# Side-chain edits in an antibody Fv against a tick BACK domain-containing protein

The site on this BACK domain-containing protein from Ixodidae (hard ticks) posed a mixed chemical problem. Its helices and loops presented methionine, leucine, alanine and phenylalanine among lysines and acidic residues, so a binder had to cover nonpolar surface while accommodating charges of both signs.

Target sequence: MHGVLVENVAMLYAAAIKFEAKDLEEFCFRFAMNHLTAVVQTDAFHKLEESAVKSFITKAAVYGAFKY

Starting Fv: VH: EVQLLESGGGLVQPGGSLRLSCAASGFTFSYYPMSWVRQAPGKGLEWVSAISGSRGSTYYADSVKGRFTISRDNSKNTLYLQMNSLRAEDTAVYYCAKDLFPEGYWGQGTLVTVSS VL: DIQMTQSPSSLSASVGDRVTITCRASQSVGFYLNWYQQKPGKAPKLLIYAYDFLHSGVPSRFSGSGSGTDFTLTISSLQPEDFATYYCQQEYSRHSFTFGQGTKVEIK

This is the structural model for those sequences.
């Protein structure tokens, strides 16, 4: 996907949710999961609203990203 | 490379109709909301209408609501604006725009002139 | 609709000057604030997205700052090619993507 980067994908994910761009949301989520450690350390991730962070973490848990 | 190419502008009398088209390439069209933005001669930018990606939810500025209809054909990577009941104040260059960062791309615009 | 108010509406400046343009939203737009540059007869070009992210290929003399309702575009050292009209735009409301009225930067 042209223009989607580790540096910006978190904000694009949040924007995709806000604008009900479901296919883009799914793409951004999968991209972020493939680069998870790097993405969560970005300035873009730091700027996310609480609801977007909750959405991301919930979706990651369903996807199986976390073990205990 | 992202490209947006508007067409369908022209001269029309008040009360008339025009249909604008925007051919899109270089990105996954169905992923992104799309907008029409207009600029009257010597004036600033005015957002006109937007449409969501695959579900087709539509939104309009108050100044065009009820007169303009935005649509898209994702199989043809094409955005449309049907303009009915045109008024002199609708005279503008109409731009097609891909919404949502990080890539803010606009077409070259197509001129619509509404004049008696 | 969210109203976007730019200040000033126009300014005159010399090459090398530091230029600051402000944009105020009638309600919080979070990070959903873009800056565009437009030259006569051309489509607008994206400069800054998400209020402080520089778009690819934009010179580093451009920067954005702000939060919530108050945003600033800064040109640290104005160049001849920077004489243009600048617009802010919010993308917070999915019901409209309103623009500021524009700021024309002219040669002094």
């Amino acid at each position: 996907m042209h223009g989607v980067l580790v540096e910006n994908v978190a904000m694009l994910y949040a924007a995709a949710i806000k604008f009900e761009a479901k296919d883009l949301e799914e793409f951004c989520f999968r991209f972020a999961m493939n680069h998870l450690t790097a993405v969560v350390q970005t300035d873009a991730f730091h700027k996310l609203e609480e609801s977007a962070v909750k959405s991301f973490i919930t979706k990651a848990a369903v996807y199986g990203a976390f073990k205990y | 490379e992202v490209q947006l190419l508007e067409s369908g502008g022209g001269l029309v009398q008040p009360g008339g109709s025009l249909r604008l088209s925007c051919a899109a390439s270089g990105f996954t069209f169905s992923y992104y909301p799309m907008s029409w933005v207009r600029q009257a001669p010597g004036k600033g930018l005015e957002w006109v209408s937007a449409i969501s990606g695959s579900r087709g939810s539509t939104y309009y500025a108050d100044s065009v609501k009820g007169r303009f209809t935005i649509s898209r054909d994702n199989s043809k990577n094409t955005l449309y604006l049907q303009m009915n009941s045109l008024r002199a104040e609708d005279t503008a260059v109409y731009y097609c725009a891909k919404d949502l960062f990080p890539e803010g791309y606009w077409g070259q615009g197509t001129l619509v002139t509404v004049s008696s | 609709d969210i109203q976007m108010t730019q200040s000033p509406s126009s300014l005159s400046a010399s090459v090398g000057d530091r230029v600051t343009i402000t944009c105020r939203a009638s309600q919080s737009v979070g990070f959903y604030l873009n800056w565009y540059q437009q030259k006569p007869g051309k489509a607008p070009k994206l400069l800054i997205y998400a209020y402080d992210f520089l778009h690819s290929g934009v010179p580093s003399r451009f920067s954005g700052s702000g939060s919530g309702t108050d945003f600033t575009l800064t040109i640290s050292s104005l160049q001849p090619e920077d004489f243009a009209t600048y617009y802010c735009q919010q993308e917070y409301s999915r019901h409209s993507f309103t623009f500021g009225q524009g700021t024309k930067v002219e040669i002094k």

All structures and outcomes described here were computed, and remain plausible but untested predictions. Binder residues are labelled heavy or light, and all others belong to the target. Numbering is sequential along each chain and follows no antibody scheme.

## 1. Heavy S57D + light Y51W + light F53T

Carrying heavy S57D + light Y51W + light F53T, the modelled complex appeared less stable than the starting one. In CDR-L2, light W51 still lay against target K47, but light T53 exchanged the phenylalanine's contacts with M11 and A44 for a hydrogen bond to K47. Heavy D57 brought a negative charge near target E20. Either repulsion or lost nonpolar cover could have been responsible.

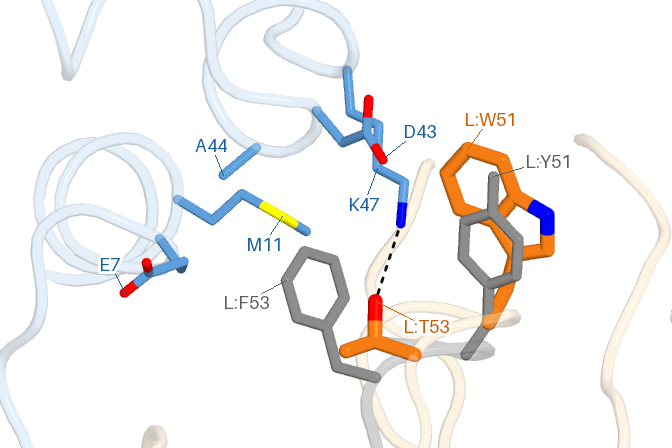
Light F53T and Y51W near target M11, A44 and K47, with old side chains gray, new ones orange and target residues blue. Here and below, any dashes link polar atoms that lie close in one sampled model; only those that persist from model to model count as bonds in the text.

## 2. Heavy P33T

Versus the starting design, heavy P33T was predicted to bind far worse. This CDR-H1 proline had only grazed target A21, and the mutant could not be placed reliably on the target. So small a contact did not explain the loss; the rigid proline ring may have helped shape the loop.

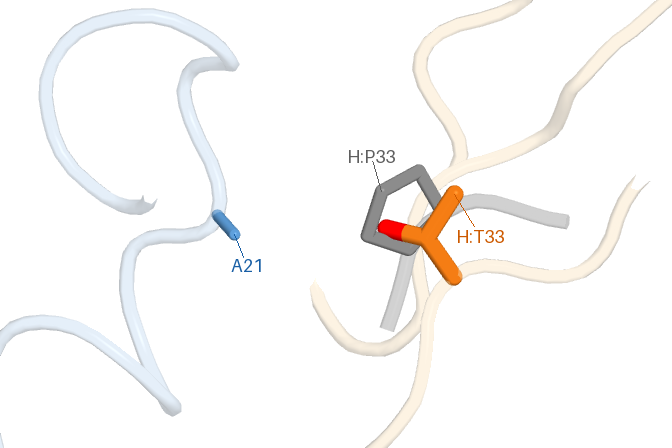
Heavy P33T near target A21, with the mutant superimposed on the earlier pose.

## 3. Heavy G26V

The binder bearing heavy G26V far outperformed the starting design in the predictions and became the running best. The CDR-H1 glycine had made no consistent contact, and valine merely brushed target H2, while heavy P102 lost contact with L12. These changes did not account for the gain. Valine may have restricted a flexible backbone in a useful way.

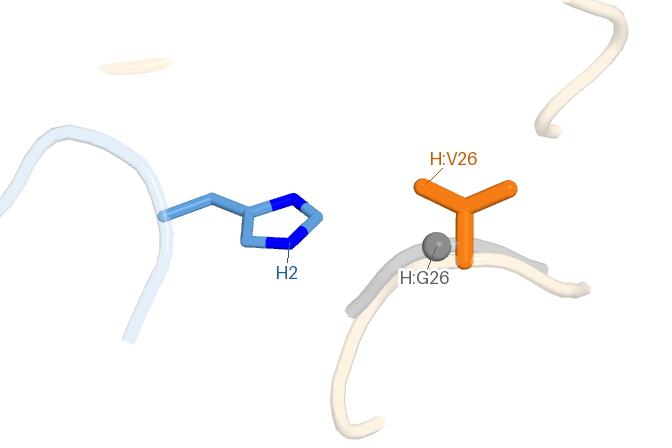
Heavy G26V beside target H2.

## 4. Heavy Y31D

Taken alone, heavy Y31D was expected to bind far less tightly than the running best. The CDR-H1 tyrosine had spanned target M1, D23, L24 and F27. Aspartate formed hydrogen bonds to the backbone of K22, D23 and L24, but sat near the negative charge of D23. The new bonds apparently could not offset that repulsion and the loss of a broad aromatic surface.

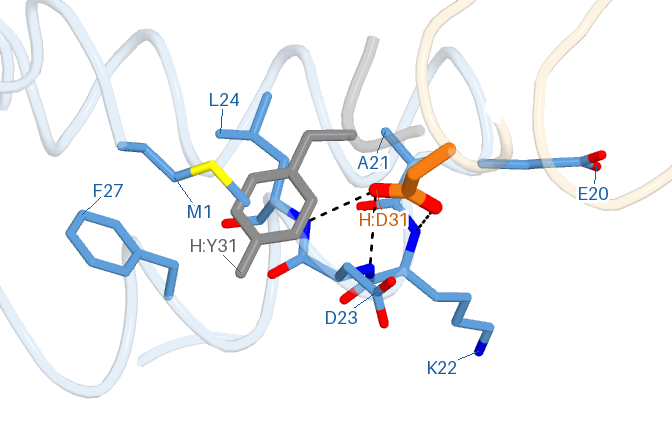
Heavy Y31D among target M1, K22, D23, L24 and F27.

## 5. Heavy P102N

When heavy P102N was introduced, the predicted verdict for binding was severe impairment. The CDR-H3 proline had rested on target G3. Asparagine hydrogen-bonded to the G3 backbone and reached L12, but neighbouring heavy F101 lost its own L12 contact. Proline may have held the loop in a shape that mattered more than the added bond.

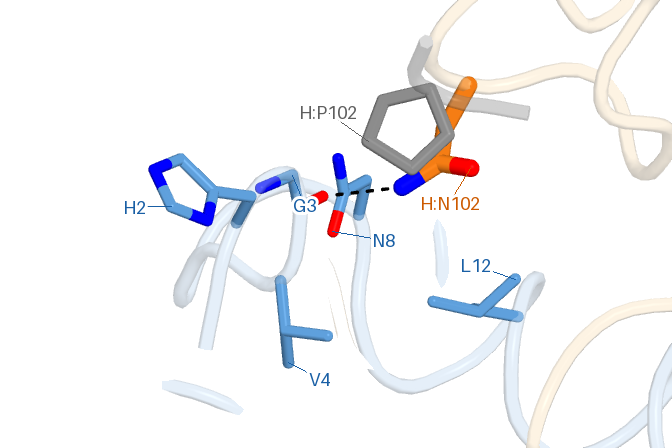
Heavy P102N near target H2, G3, V4 and L12.

## 6. Light F31Y + light Y92N

With light F31Y + light Y92N, the modelled complex appeared much less stable than the running best. Light Y31 in CDR-L1 kept target M11 and added K47. In CDR-L3, light N92 replaced ring packing against K18 with a side-chain hydrogen bond, and heavy L100 lost A15. The lost packing was a plausible cause, although the edits were not separated.

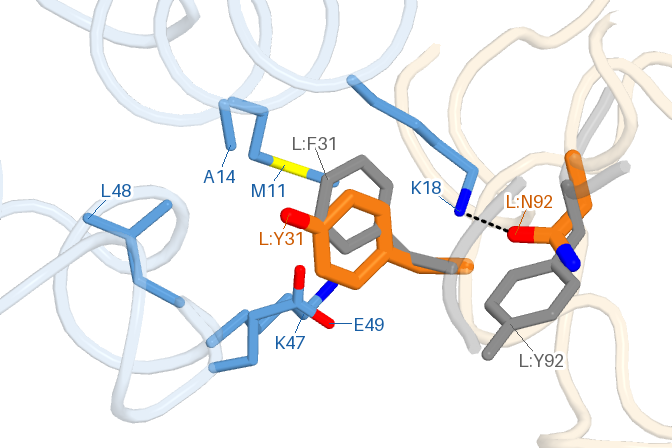
Light F31Y and Y92N with target M11, K18 and K47.

## 7. Heavy Y32M + light Y32G

Against the running best, heavy Y32M + light Y32G was computed to bind far worse. Heavy M32 retained target L24 but not M1, and light G32 gave up the tyrosine's contacts with A15 and K18. Within CDR-H1, heavy Y31 lost M1, D23 and L24, while heavy F29 took up the latter two. Removing both rings probably disturbed the fit of both chains.

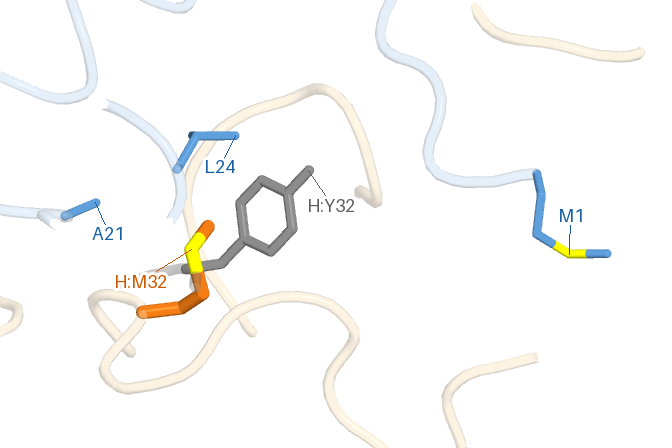
Heavy Y32M near target M1, A21 and L24.

## 8. Heavy T28N + light F97M

The binder bearing heavy T28N + light F97M was predicted to outperform the running best, and both edits were carried forward. Heavy N28 turned a glancing CDR-H1 contact with target M1 into a firm one. Light M97 in CDR-L3 stayed against F19, which heavy P33 now also met. Heavy P102 gained V4, and light R94 hydrogen-bonded to the K18 backbone. This suggested closer seating overall, attributable to neither edit alone.

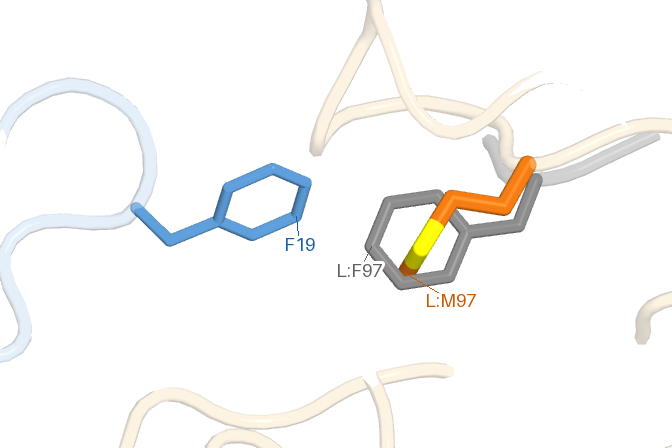
Light F97M beside target F19.

## 9. Heavy Y32R + heavy E103F + light Y51F

Taken together, heavy Y32R + heavy E103F + light Y51F were expected to give far weaker binding than the running best. Heavy Y32 had covered target M1 and L24, heavy E103 had met H2, and light Y51 had lain against K47. No reliable binding geometry emerged for the mutant. Placing a charged arginine beside nonpolar residues was one possible liability.

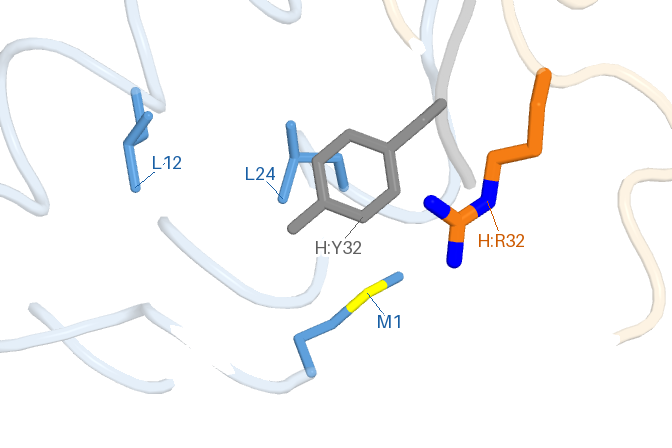
Heavy Y32R with target M1, L12 and L24.

## 10. Heavy E103L

On introducing heavy E103L, the computed result was a large impairment of binding. Leucine preserved the CDR-H3 glutamate's contact with target H2 and added G3, while heavy P102 lost V4. These modest changes explained little, though a polar or acidic side chain may have been a better neighbour for the histidine.

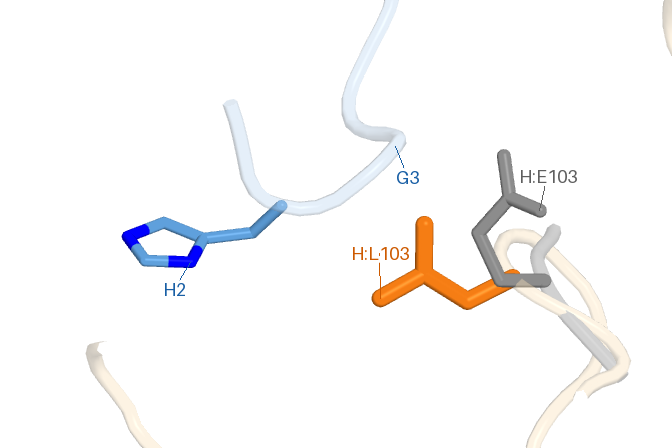
Heavy E103L beside target H2 and G3.

## 11. Light G30R + light F31Y + light Y51H

Carrying light G30R + light F31Y + light Y51H, the modelled complex appeared more stable than the running best, which it replaced. Where glycine had made no lasting contact, light R30 in CDR-L1 formed a salt bridge with target E49 and a hydrogen bond to the K47 backbone. Light Y31 kept M11 and added K47, light H51 traded packing for a hydrogen bond to K47, and light Y32 lost A15 but bonded to E49.

Complementing this charged patch probably helped, though no edit was isolated. Light F31Y had also appeared in mutant 6, so its companions there and here may have decided the outcomes.

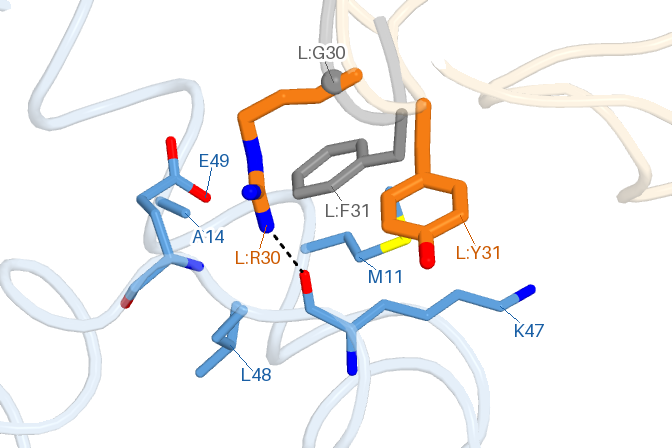
Light F31Y and G30R near target M11, K47 and E49.

## 12. Light Y32V + light S93T

Versus the running best, light Y32V + light S93T was predicted to bind far worse. Valine lost the tyrosine's packing against target K18 and E49 and its hydrogen bond to E49, and adjacent light Y31 left M11. Light residue 93 only skimmed F19 in either form, making the missing tyrosine the likelier cause.

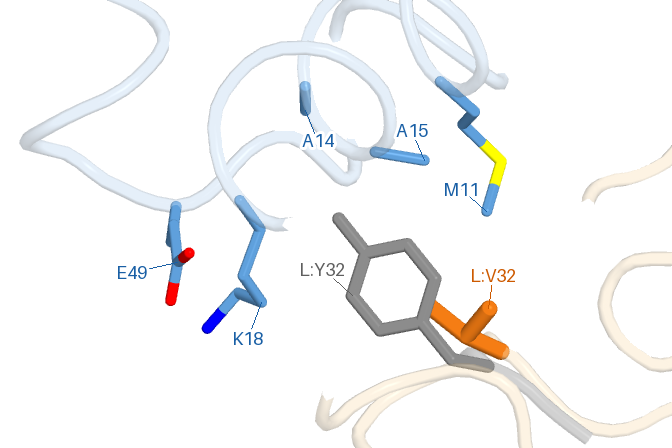
Light Y32V near target M11, K18 and E49.

## 13. Light Y32K

The binder bearing light Y32K fell far below the running best in the predictions. It adopted a different pose, with the lysine against target G64 instead of K18 and E49. Although lysine could in principle pair with E49, it lacked the ring and might have been repelled by K18. This single edit supported a need for tyrosine at that position.

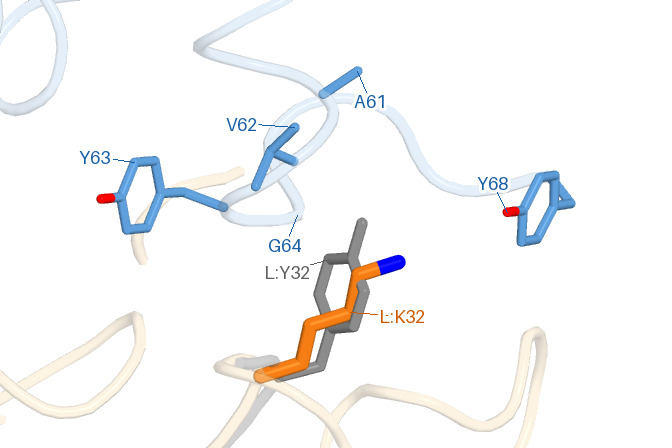
Light Y32K near target Y63, G64 and Y68, with the old binder superimposed on the new pose.

## 14. Heavy F101L + light D52N + light F53H

As a set, heavy F101L + light D52N + light F53H was expected to bind much less tightly than the running best. Heavy F101 in CDR-H3 had covered target M11, L12 and A15, whereas leucine kept only L12. Neutral light N52 lost the K47 salt bridge, and light H53 only grazed E7, where phenylalanine had covered E7, N8 and M11. Uncovering M11 and breaking the ion pair probably both contributed.

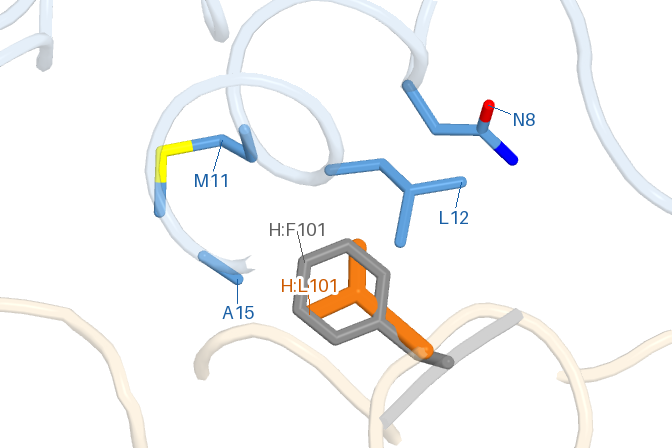
Heavy F101L with target M11, L12 and A15.

## 15. Heavy S52T

When heavy S52T was introduced, the predicted verdict for binding was essentially no change, and the edit was not kept. Both small hydroxyl side chains in CDR-H2 made only marginal contact with target F19. Heavy E103 lost its hydrogen bond to target H2, suggesting that this bond contributed little.

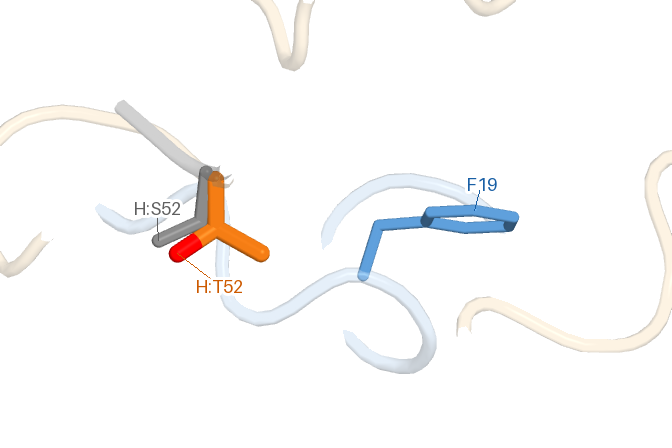
Heavy S52T beside target F19.

## 16. Heavy F101L + light Y31M + light D52E

With heavy F101L + light Y31M + light D52E, the modelled complex appeared far less stable than the running best. Heavy L101 scarcely reached target M11 and L12, while light M31 preserved contacts with M11 and K47. Light E52 kept the K47 salt bridge but approached acidic D43. Both mutants containing heavy F101L fared badly, implicating the lost ring without isolating it.

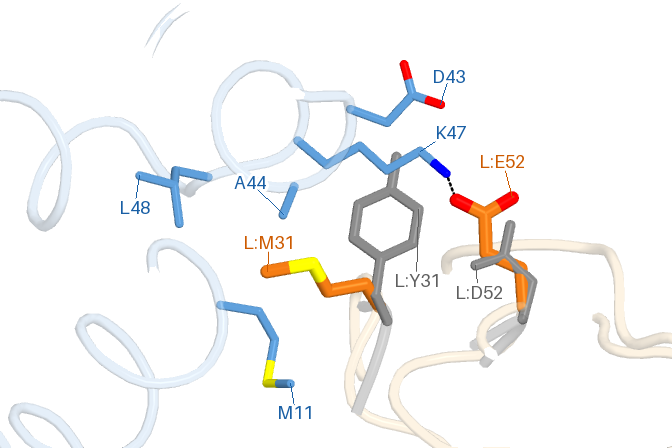
Light Y31M and D52E near target M11, D43 and K47.

## 17. Heavy L100Y + light E91V

Relative to the running best, heavy L100Y + light E91V was computed to bind far worse. The CDR-H3 leucine had fitted against target A15 and F19, but tyrosine kept only F19. Light residue 91 remained peripheral. Heavy N28, Y32 and P33 lost M1, L24 and F19, respectively, suggesting that the bulkier ring shifted the heavy chain.

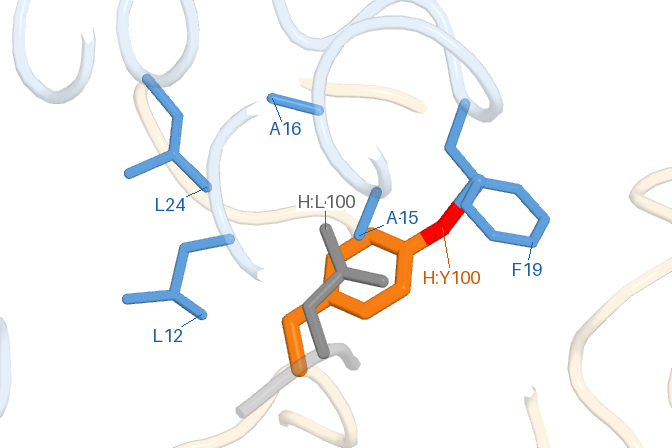
Heavy L100Y among target A15, F19 and L24.

## 18. Heavy P102L + light M97P

The binder bearing heavy P102L + light M97P was predicted to underperform the running best by a wide margin. Neither new residue held a contact: heavy L102 relinquished target G3 and V4, and light P97 left F19. Light Y31, A50 and F53 also lost M11. Removing one proline and adding another may have reshaped both CDR3 loops.

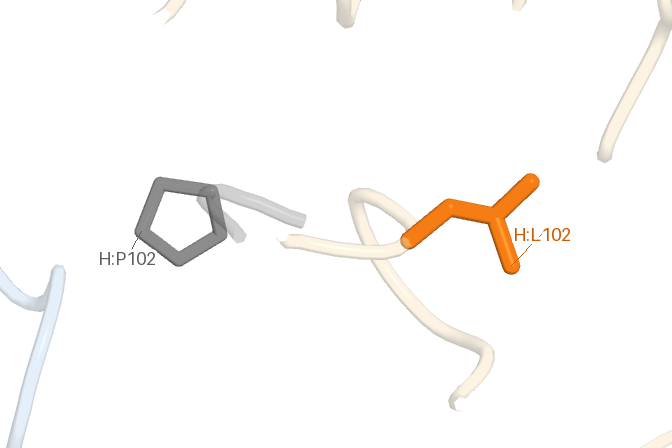
Heavy P102L, with the old binder superimposed on the new pose and no target residue near enough to draw.

## The resulting design and the target's preferences

The best design was mutant 11, predicted to be far better than the start. It carried heavy G26V + T28N and light G30R + F31Y + Y51H + F97M.

Final Fv: VH: EVQLLESGGGLVQPGGSLRLSCAASVFNFSYYPMSWVRQAPGKGLEWVSAISGSRGSTYYADSVKGRFTISRDNSKNTLYLQMNSLRAEDTAVYYCAKDLFPEGYWGQGTLVTVSS VL: DIQMTQSPSSLSASVGDRVTITCRASQSVRYYLNWYQQKPGKAPKLLIYAHDFLHSGVPSRFSGSGSGTDFTLTISSLQPEDFATYYCQQEYSRHSMTFGQGTKVEIK

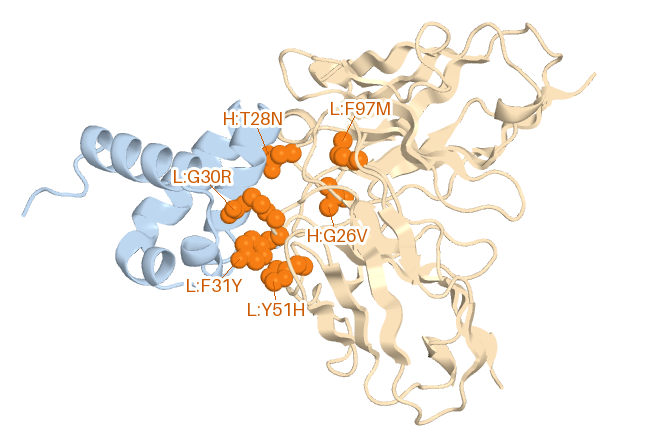
The final complex, with the target pale blue, the binder pale orange and side chains changed from the start as orange spheres.

The predictions favored nonpolar cover across the target's helices: aromatic heavy F101, light Y31 and light F53 around M11, and nonaromatic heavy L100 and light M97 against F19. Heavy Y31 and Y32 supplied rings over M1 and L24, as did light Y32 and Y92 along K18. Around these contacts, the favored design paired opposite charges, with light R30 at E49, light D52 at K47 and light R94 at E20, and kept acidic heavy E103 beside target H2.

The predictions also favored valine at heavy 26 and prolines at heavy 33 and 102, possibly for loop shape. They weighed against shrinking the aromatic residues over M11, K18 and L24, enlarging heavy L100, and bringing acids near target E20, D23 or D43, although several of these preferences rested on combined edits. Added hydrogen bonds were favored only where the main nonpolar contacts survived.